# Reading the interface between a minibinder and MntR

The starting design is a helical minibinder of 94 residues that lies against the helices of MntR, a bacterial transcriptional regulator.

Target sequence: MKKAPRPVRKPVRPSALQAESLQQTRREHASETAEDYVEAIADLTATSGEARVVDLARRLGVTHVTVNRTLARLHREGYVRVQPYRAIFLTDTGRKLAEECHHRHGIVVAFLCSLGIPEKSAEIDAEGIEHHVSPATLAAFARHLNR

Starting binder sequence: QPLIVAVGDGAYEALARNPLLRLLFRRRPLTPEEQEAILEAIEAEYRRNGGRLGRTEAWVAVYWLTRRARAAGRADEASLERMARFRDELLRSR

Folding the sequences together gives this model.
Amino acid sequence: MKKAPRPVRKPVRPSALQAESLQQTRREHASETAEDYVEAIADLTATSGEARVVDLARRLGVTHVTVNRTLARLHREGYVRVQPYRAIFLTDTGRKLAEECHHRHGIVVAFLCSLGIPEKSAEIDAEGIEHHVSPATLAAFARHLNR
Amino acid sequence: QPLIVAVGDGAYEALARNPLLRLLFRRRPLTPEEQEAILEAIEAEYRRNGGRLGRTEAWVAVYWLTRRARAAGRADEASLERMARFRDELLRSR
């Protein structure tokens, strides 16, 4: 998946603040992309035994070129390892990130369901917000769920 | 890690130490027999006196078990319904 379209600039910000906001948005999108890929690789491996470029492209809604470019970056960052025949594996670092993302996703879905939101909607909403849920917010969700 | 703290380290360790619950962490498809055994183990751990598996972790564990079962394409319908009923029970008891 190509990065989501970047947010439109907010017209009333001072120039230095606008530049800082855009830089933060770029860092957030790169982190979201890494999280989406490690999650997808973990899910495909758990369900199909292996993760391949064609599966990632289909699942993430992006081209094979985009997948290969993103995987090269994730390899440099230490999250993935490429094997002969284009099988893709998570490193221990990548696996830990995927586990953290899965845990966060589950808590967010559980919290939304506890508010009476149907699970299908909760899953969609969780996908849209989970990358921005801070550890403090997750802890609050868990405390609420455990009342 | 922040996420581990958020979800209760003791509950995560209880899941990881149980031989049947460790199957949730494997990187390969679960058989239907493994899916059923995991569900029973989660229920038993949640109901055990002095257990560390709370409502949140039980719900999340069954949520991911359900997703893995459906993605494998041959989950037993009765098992999926049992998973859904247990998750509903967990949220109702609040």

All structures and binding changes here come from a computational model's assessment of each variant's interface, and none is measured. Target residues are always identified as such; the rest belong to the binder.

Binder helix 5 supplies most of the interface. At one end, Arg55 and Thr56 hydrogen-bond to the target's C terminus. In the middle, Trp59, Val60, Tyr63 and Trp64 cover the target helix running through His102 to Cys113. To one side, a loop carrying Arg27 and Pro29 meets target Thr45, Thr47 and Ser48. On helix 6, Arg87 forms a salt bridge with target Glu119, and Leu91 rests against target Cys113 and Ser114.

Each trial edits the best design so far, called the parent, and is compared with it.

## The side loop and helix 5

Trial 1, Arg26Glu/Arg27Gly, is expected to be a stronger binder than the starting design. Arg27 lies against target Thr45 but also near the positive charge of target Arg95, whereas Gly27 only grazes target Thr45 and Ala46. Position 26, on helix 3, goes from no lasting contact to a light touch on target Ala46. Relief of charge repulsion is a plausible reason, though neither edit is tested alone. Both are carried forward in the new parent.

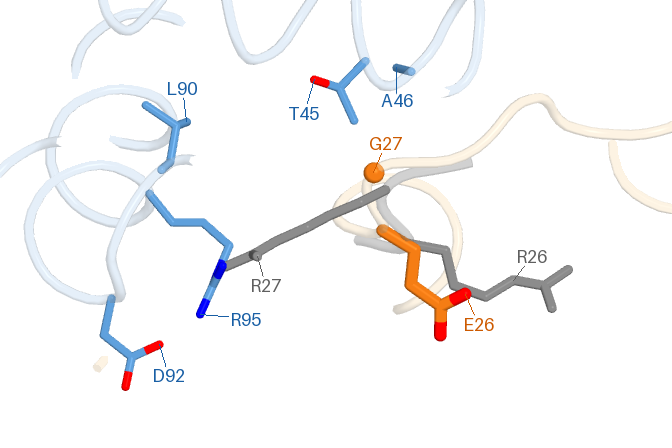
Arg26Glu/Arg27Gly near target Thr45, Ala46 and Arg95, with old side chains in gray, new ones in orange and target residues in blue. In every panel, a dashed line is a polar contact in that particular model; the text follows the consensus of the predictions, so the two can differ.

Trial 2 makes Tyr63Gln/Trp64Gln, and the result is expected to be a weaker binder. In the parent, Tyr63 hydrogen-bonds to target His105 and Glu123 and leans on target Val109. Trp64 covers target His102 and His105, bonding to the backbone of the former. Gln63 keeps only the bond to target Glu123, and Gln64 makes little contact. Glutamine can form hydrogen bonds but probably cannot replace the broad surface of a ring. New contacts elsewhere, including a salt bridge from Arg67 to target Asp43, do not compensate, and the parent stays.

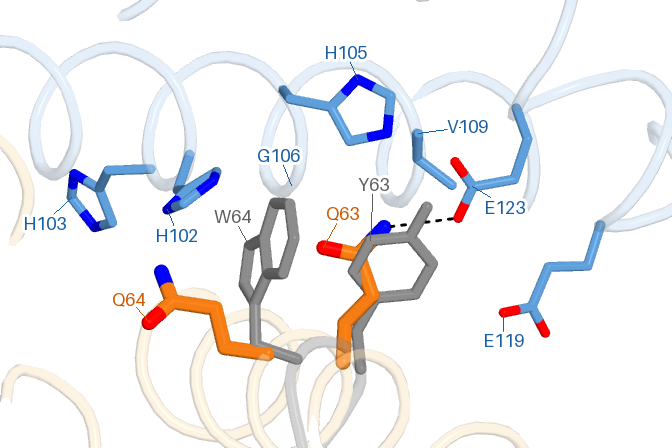
Tyr63Gln/Trp64Gln beside target His102, His105, Val109 and Glu123.

With Arg28Trp/Arg67Glu, trial 3 is expected to be a weaker binder. Loop position 28 skims target Thr45 and Ala46 with either side chain. On helix 5, Arg67 hydrogen-bonds to target His105 despite sitting near the like charge of target Arg59. Glu67 loses that bond and approaches the acidic target residues Glu119 and Glu123. The lost bond may be the cost, perhaps compounded by exchanging one repulsion for another. Neither edit is kept.

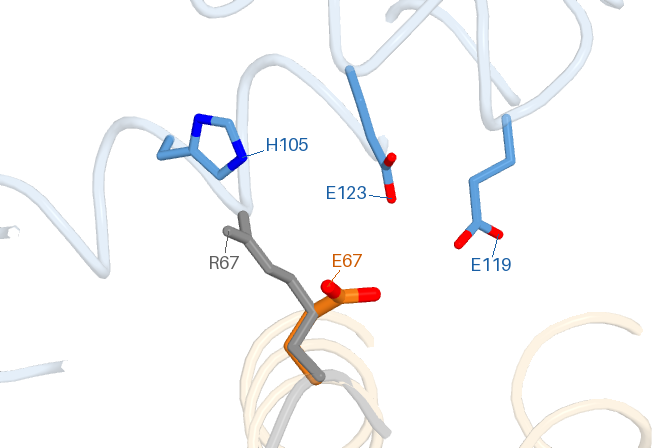
Arg67Glu with target His105, Glu119 and Glu123.

Trial 4 combines Arg55Ile/Arg67Gln and is expected to be a weaker binder. Arg55 hydrogen-bonds to the backbone of target Leu145, Asn146 and Arg147, which isoleucine's hydrocarbon side chain cannot do. Gln67 bonds to target Glu123 in place of target His105. Both replacements for Arg67 thus give up the histidine bond, although the loosened hold on the target's C terminus could matter as much here. The parent is unchanged.

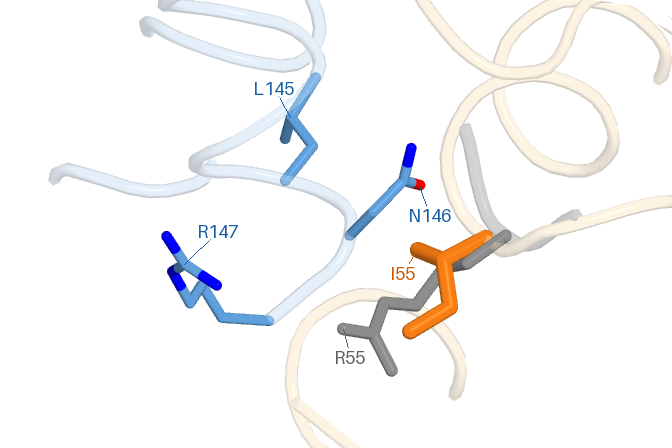
Arg55Ile next to target Leu145, Asn146 and Arg147.

## The chain ends and the central face

Trial 5, Leu3Ile/Glu57Leu, is expected to be a much weaker binder. Leu3, on helix 1, rests against target Glu100, and Glu57, on helix 5, hydrogen-bonds to target His103. Neither replacement holds a steady contact, and Trp59 also comes away from target Cys113. Leucine lacks glutamate's hydrogen-bond acceptors, while isoleucine branches closer to the backbone than leucine, so either edit could disturb the fit. Both are dropped.

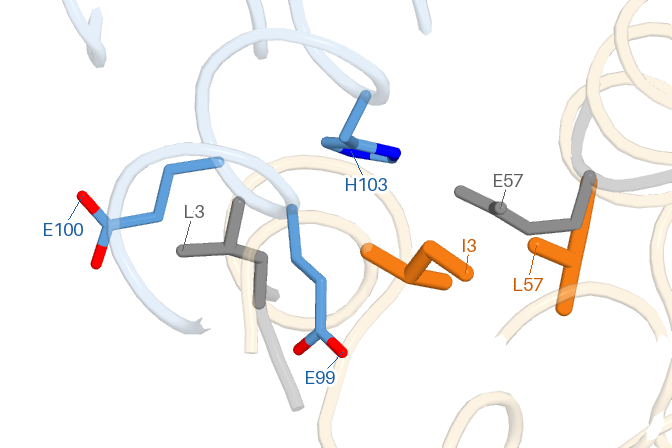
Leu3Ile/Glu57Leu with target Glu99, Glu100 and His103.

In trial 6, Ala6Lys/Arg94Leu gives what is expected to be a much weaker binder. In the parent, Ala6 on helix 1 just reaches target Ala139, and the terminal Arg94 just reaches target Arg147. The variant cannot be placed reliably on the target, so there are no new contacts to interpret. Lysine may crowd a spot that suits alanine, but such light contacts do not explain so large a loss. The parent stays.

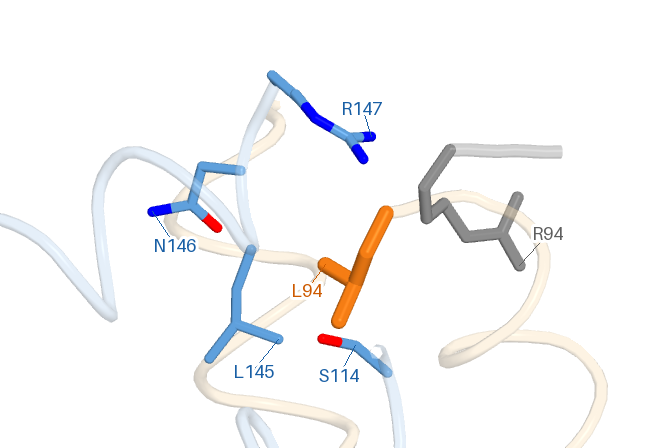
Arg94Leu, with the variant overlaid on the parent's pose, near target Ser114, Leu145 and Arg147.

The variant in trial 7, Leu3Phe/Tyr63Trp, is expected to be a much weaker binder. Both edits enlarge a contacting side chain: Leu3 meets target Glu100, and Tyr63 fits among target His105, Val109 and Glu123. No dependable binding arrangement emerges. Extra bulk or the missing tyrosine hydroxyl could be responsible, and neither edit is retained.

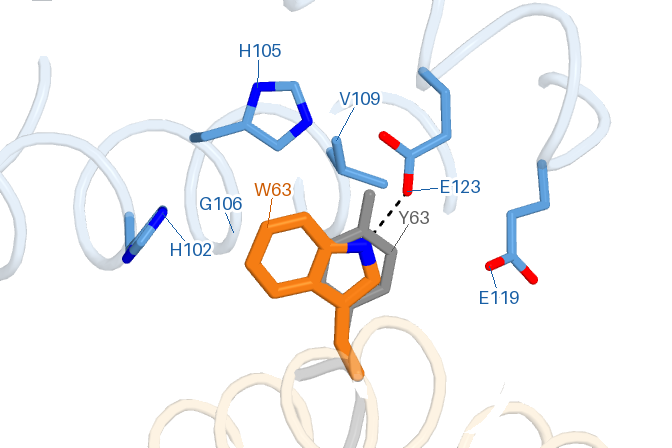
Tyr63Trp among target His105, Val109, Glu119 and Glu123.

Trial 8 introduces Arg55Asn/Arg87Val and is expected to be a much weaker binder. Its position on the target is uncertain, so any explanation rests on the parent. Valine cannot reproduce the salt bridge from Arg87 to target Glu119. Asparagine is polar but, like isoleucine, may lack the reach that lets Arg55 bond to the target's C-terminal backbone. The edits are set aside.

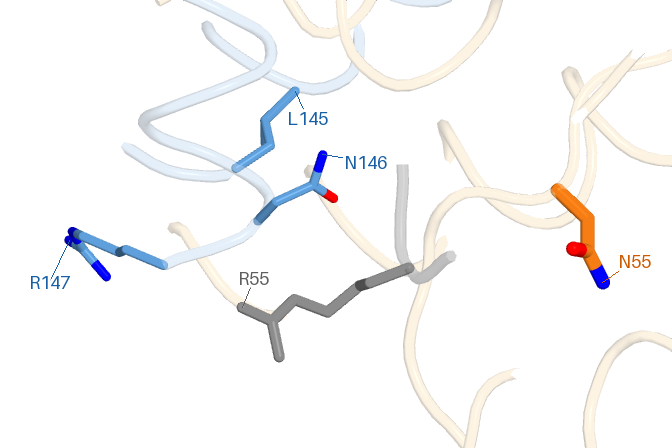
Arg55Asn, superimposed on the parent's pose, beside target Leu145, Asn146 and Arg147.

Arg70His/Arg94Trp, in trial 9, is expected to be a much weaker binder. Arg70 on helix 5 only brushes target Glu119, as Arg94 does target Arg147, yet the variant has no trustworthy placement. Both trials that replace Arg94 end this way, which suggests a role the contacts do not reveal, although each includes another edit. The parent remains.

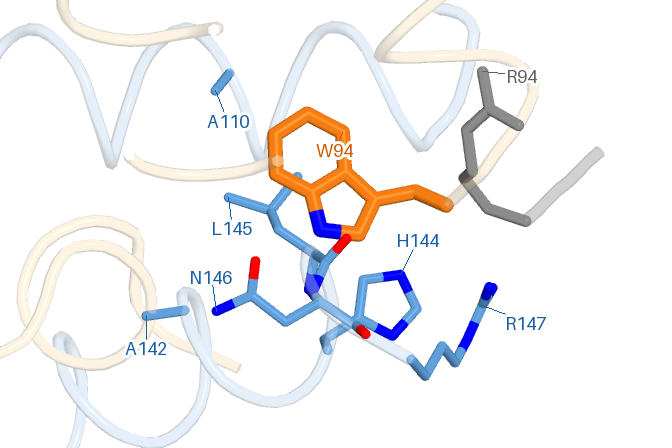
Arg94Trp, overlaid on the parent's pose, near target His144, Leu145 and Arg147.

## Helix 2 and the edges of the interface

Trial 10, Leu15Phe/Ala16Arg, is expected to be a stronger binder. Both positions lie on helix 2 and have no stable contact with the target before or after, so contacts do not explain the gain. An indirect effect on the binder's own fold is possible. The pair is carried forward, and this variant becomes the parent.

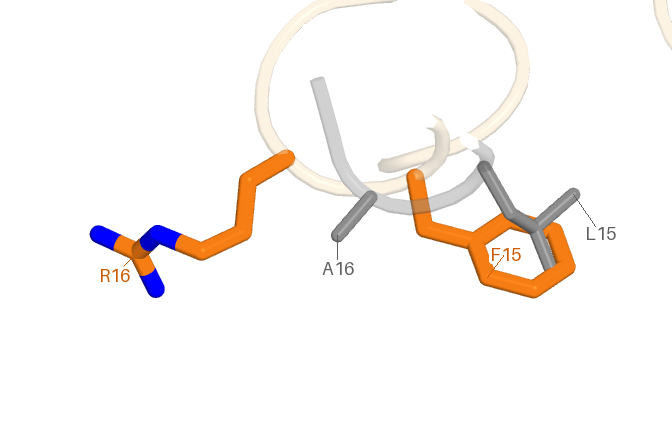
Leu15Phe/Ala16Arg, with no target residue near enough to draw.

Trial 11 makes Tyr12Phe/Pro29Arg and is expected to be a weaker binder than this new parent. Pro29 nestles against target Ala46 and Gly49, whereas Arg29 lies along target Thr47 and bonds to its backbone. On helix 2, Tyr12 has no steady target contact, but Phe12 grazes target His103, and Glu57 loses its hold on that histidine. This loss, or a looser loop without proline, may outweigh the new bond. Neither edit is kept.

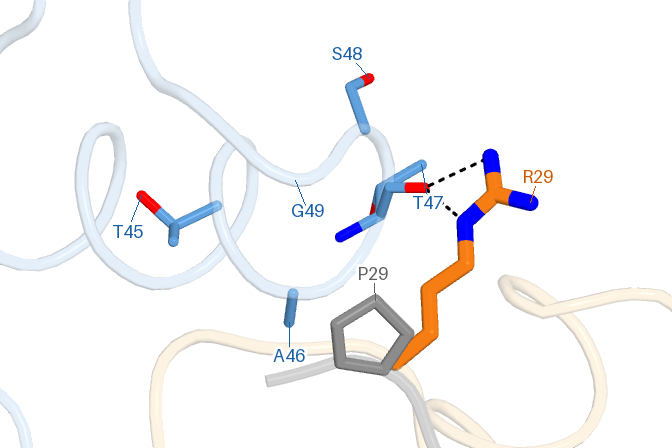
Pro29Arg beside the target stretch from Thr45 to Gly49.

With Tyr12Phe/Thr56Ala, trial 12 is expected to be a much weaker binder. The side chain of Thr56 hydrogen-bonds to target Asn146 and the backbone of target Ala142. Alanine has no hydroxyl and keeps only the contact with target Leu145 and its own backbone bond to target Asn146. Phe12 now rests on target His103, but Leu3, Pro29 and Arg55 all lose contacts. The missing hydroxyl is a likely contributor, though it is not isolated, and the parent stands.

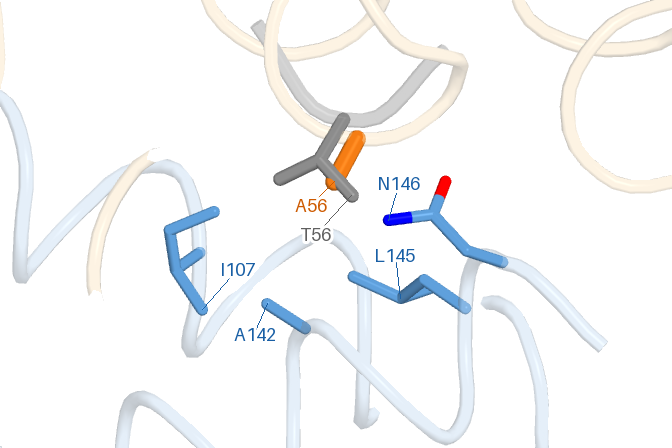
Thr56Ala with target Ile107, Ala142, Leu145 and Asn146.

In trial 13, Tyr12Phe/Pro32Ala is expected to be a weaker binder. Neither position 12 nor position 32, on helix 4, holds a target contact before or after, though Leu3 slips off target Glu100. The contacts offer little explanation. Tyr12Phe recurs in these weaker variants but never appears alone, so its own cost is unknown. Both edits are dropped.

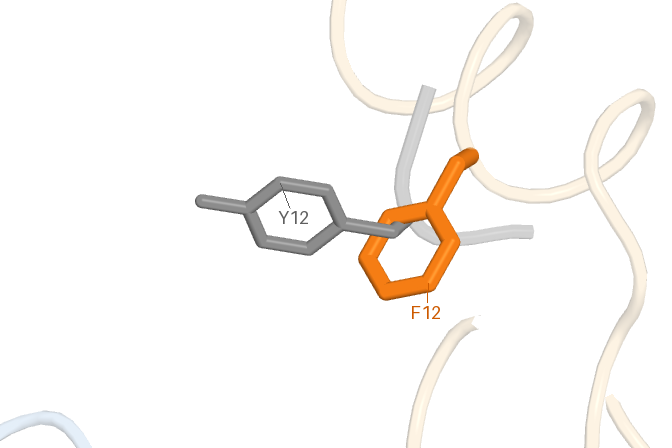
Tyr12Phe, with no target residue within drawing range.

Trial 14 pairs Gln1Asp/Pro29Arg, and the result is expected to be a much weaker binder. Position 1 has no steady target contact in either form. Arg29 gives up proline's snug fit and this time only skims target Ala46 and Thr47. Elsewhere, Val5, Arg67 and Arg68 gain contacts, while Leu3 leaves target Glu100, Phe25 leaves target Glu99, and Thr56 loses its bond to target Ala142. Such scattered changes suggest a shift in how the binder sits. The parent is retained.

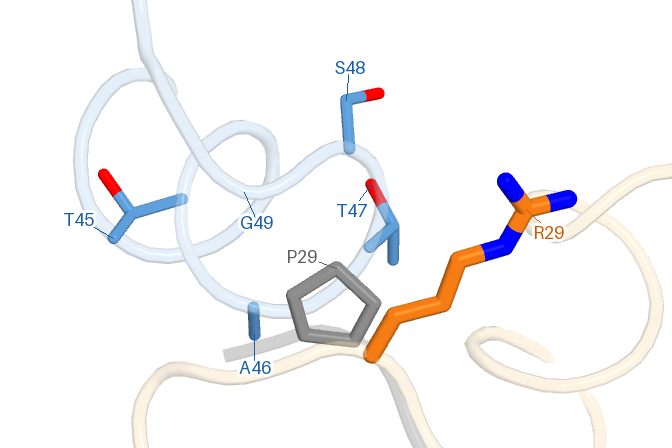
Pro29Arg near target Ala46, Thr47 and Gly49.

## The middle of helix 5

Trial 15, Val60Ile/Arg68Ser, is expected to be a much weaker binder. Ile60 meets target Gly106 and Ile107 just as valine does, while Ser68 loses arginine's contact with target Ala46. Glycine lets a neighbouring helix approach closely, so even one extra carbon might push the helices apart. Lost contacts at Leu3, Phe25 and Thr56 fit that idea, but shortening Arg68 could also be responsible. Neither edit goes forward.

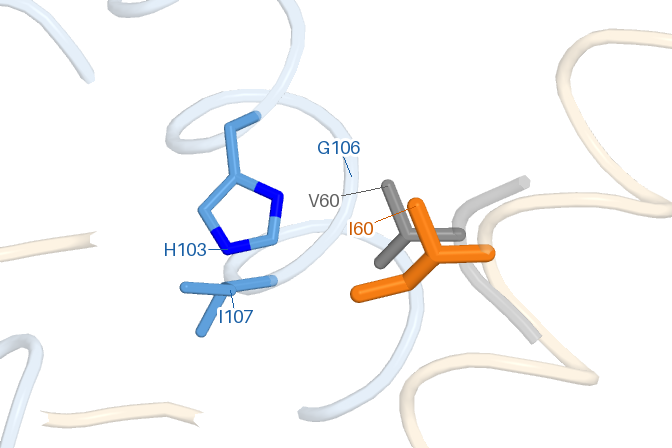
Val60Ile against target His103, Gly106 and Ile107.

Trial 16 introduces Glu57Trp/Trp64Tyr and is expected to be a much weaker binder. Trp57 loses the hydrogen bond to target His103, as Leu57 does in trial 5, which suggests that a polar acceptor suits this position. Tyr64 preserves the contacts with target His102, but its smaller ring no longer covers target His105. Arg67 gains a salt bridge to target Asp43, as in trials 2, 14 and 15, again without offsetting the losses. The parent stays.

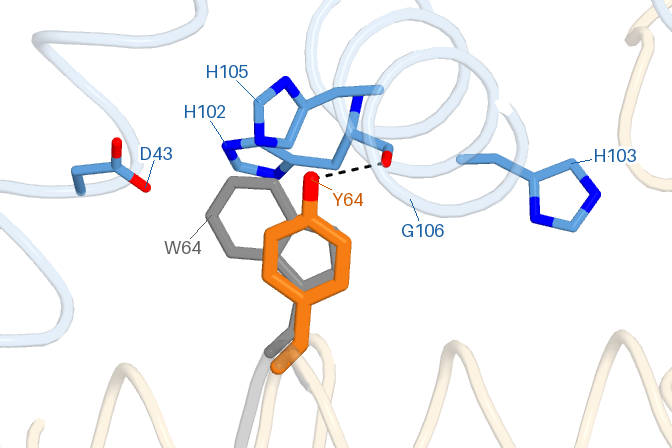
Trp64Tyr with target Asp43, His102, His103 and His105.

## The whole interface

The best design overall comes from trial 10 and carries Leu15Phe/Ala16Arg/Arg26Glu/Arg27Gly. It is expected to be a much stronger binder than the starting design, and its interface is predicted with confidence.

Final binder sequence: QPLIVAVGDGAYEAFRRNPLLRLLFEGRPLTPEEQEAILEAIEAEYRRNGGRLGRTEAWVAVYWLTRRARAAGRADEASLERMARFRDELLRSR

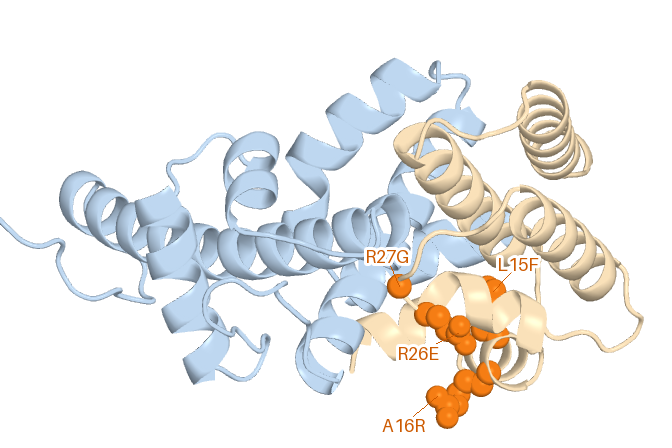
The final complex, with the target in pale blue, the binder in pale orange and side chains that differ from the start as orange spheres.

Because the edits come in pairs, preferences at single positions are inferences. The predictions favor an intact helix 5: aromatic Tyr63 and Trp64 around target His105, compact Val60 over target Gly106, and hydrogen-bonding Glu57 and Arg67 at target His103 and His105. At the target's C terminus, they favor the long donor side chain of Arg55 and the hydroxyl of Thr56. Trp59 and Leu91 add hydrophobic cover at target Cys113, though no trial tests them.

Around this core, the predictions favor keeping Leu3, Pro29, Arg94 and the positive Arg87 opposite target Glu119. They also favor Glu26 with Gly27 in place of the arginines by the side loop, and Phe15 with Arg16 on helix 2. They argue against placing like charges together, as near target Arg95, adding bulk where the helices already fit closely, and trading away aromatic surface or established hydrogen bonds for a new contact at the edge.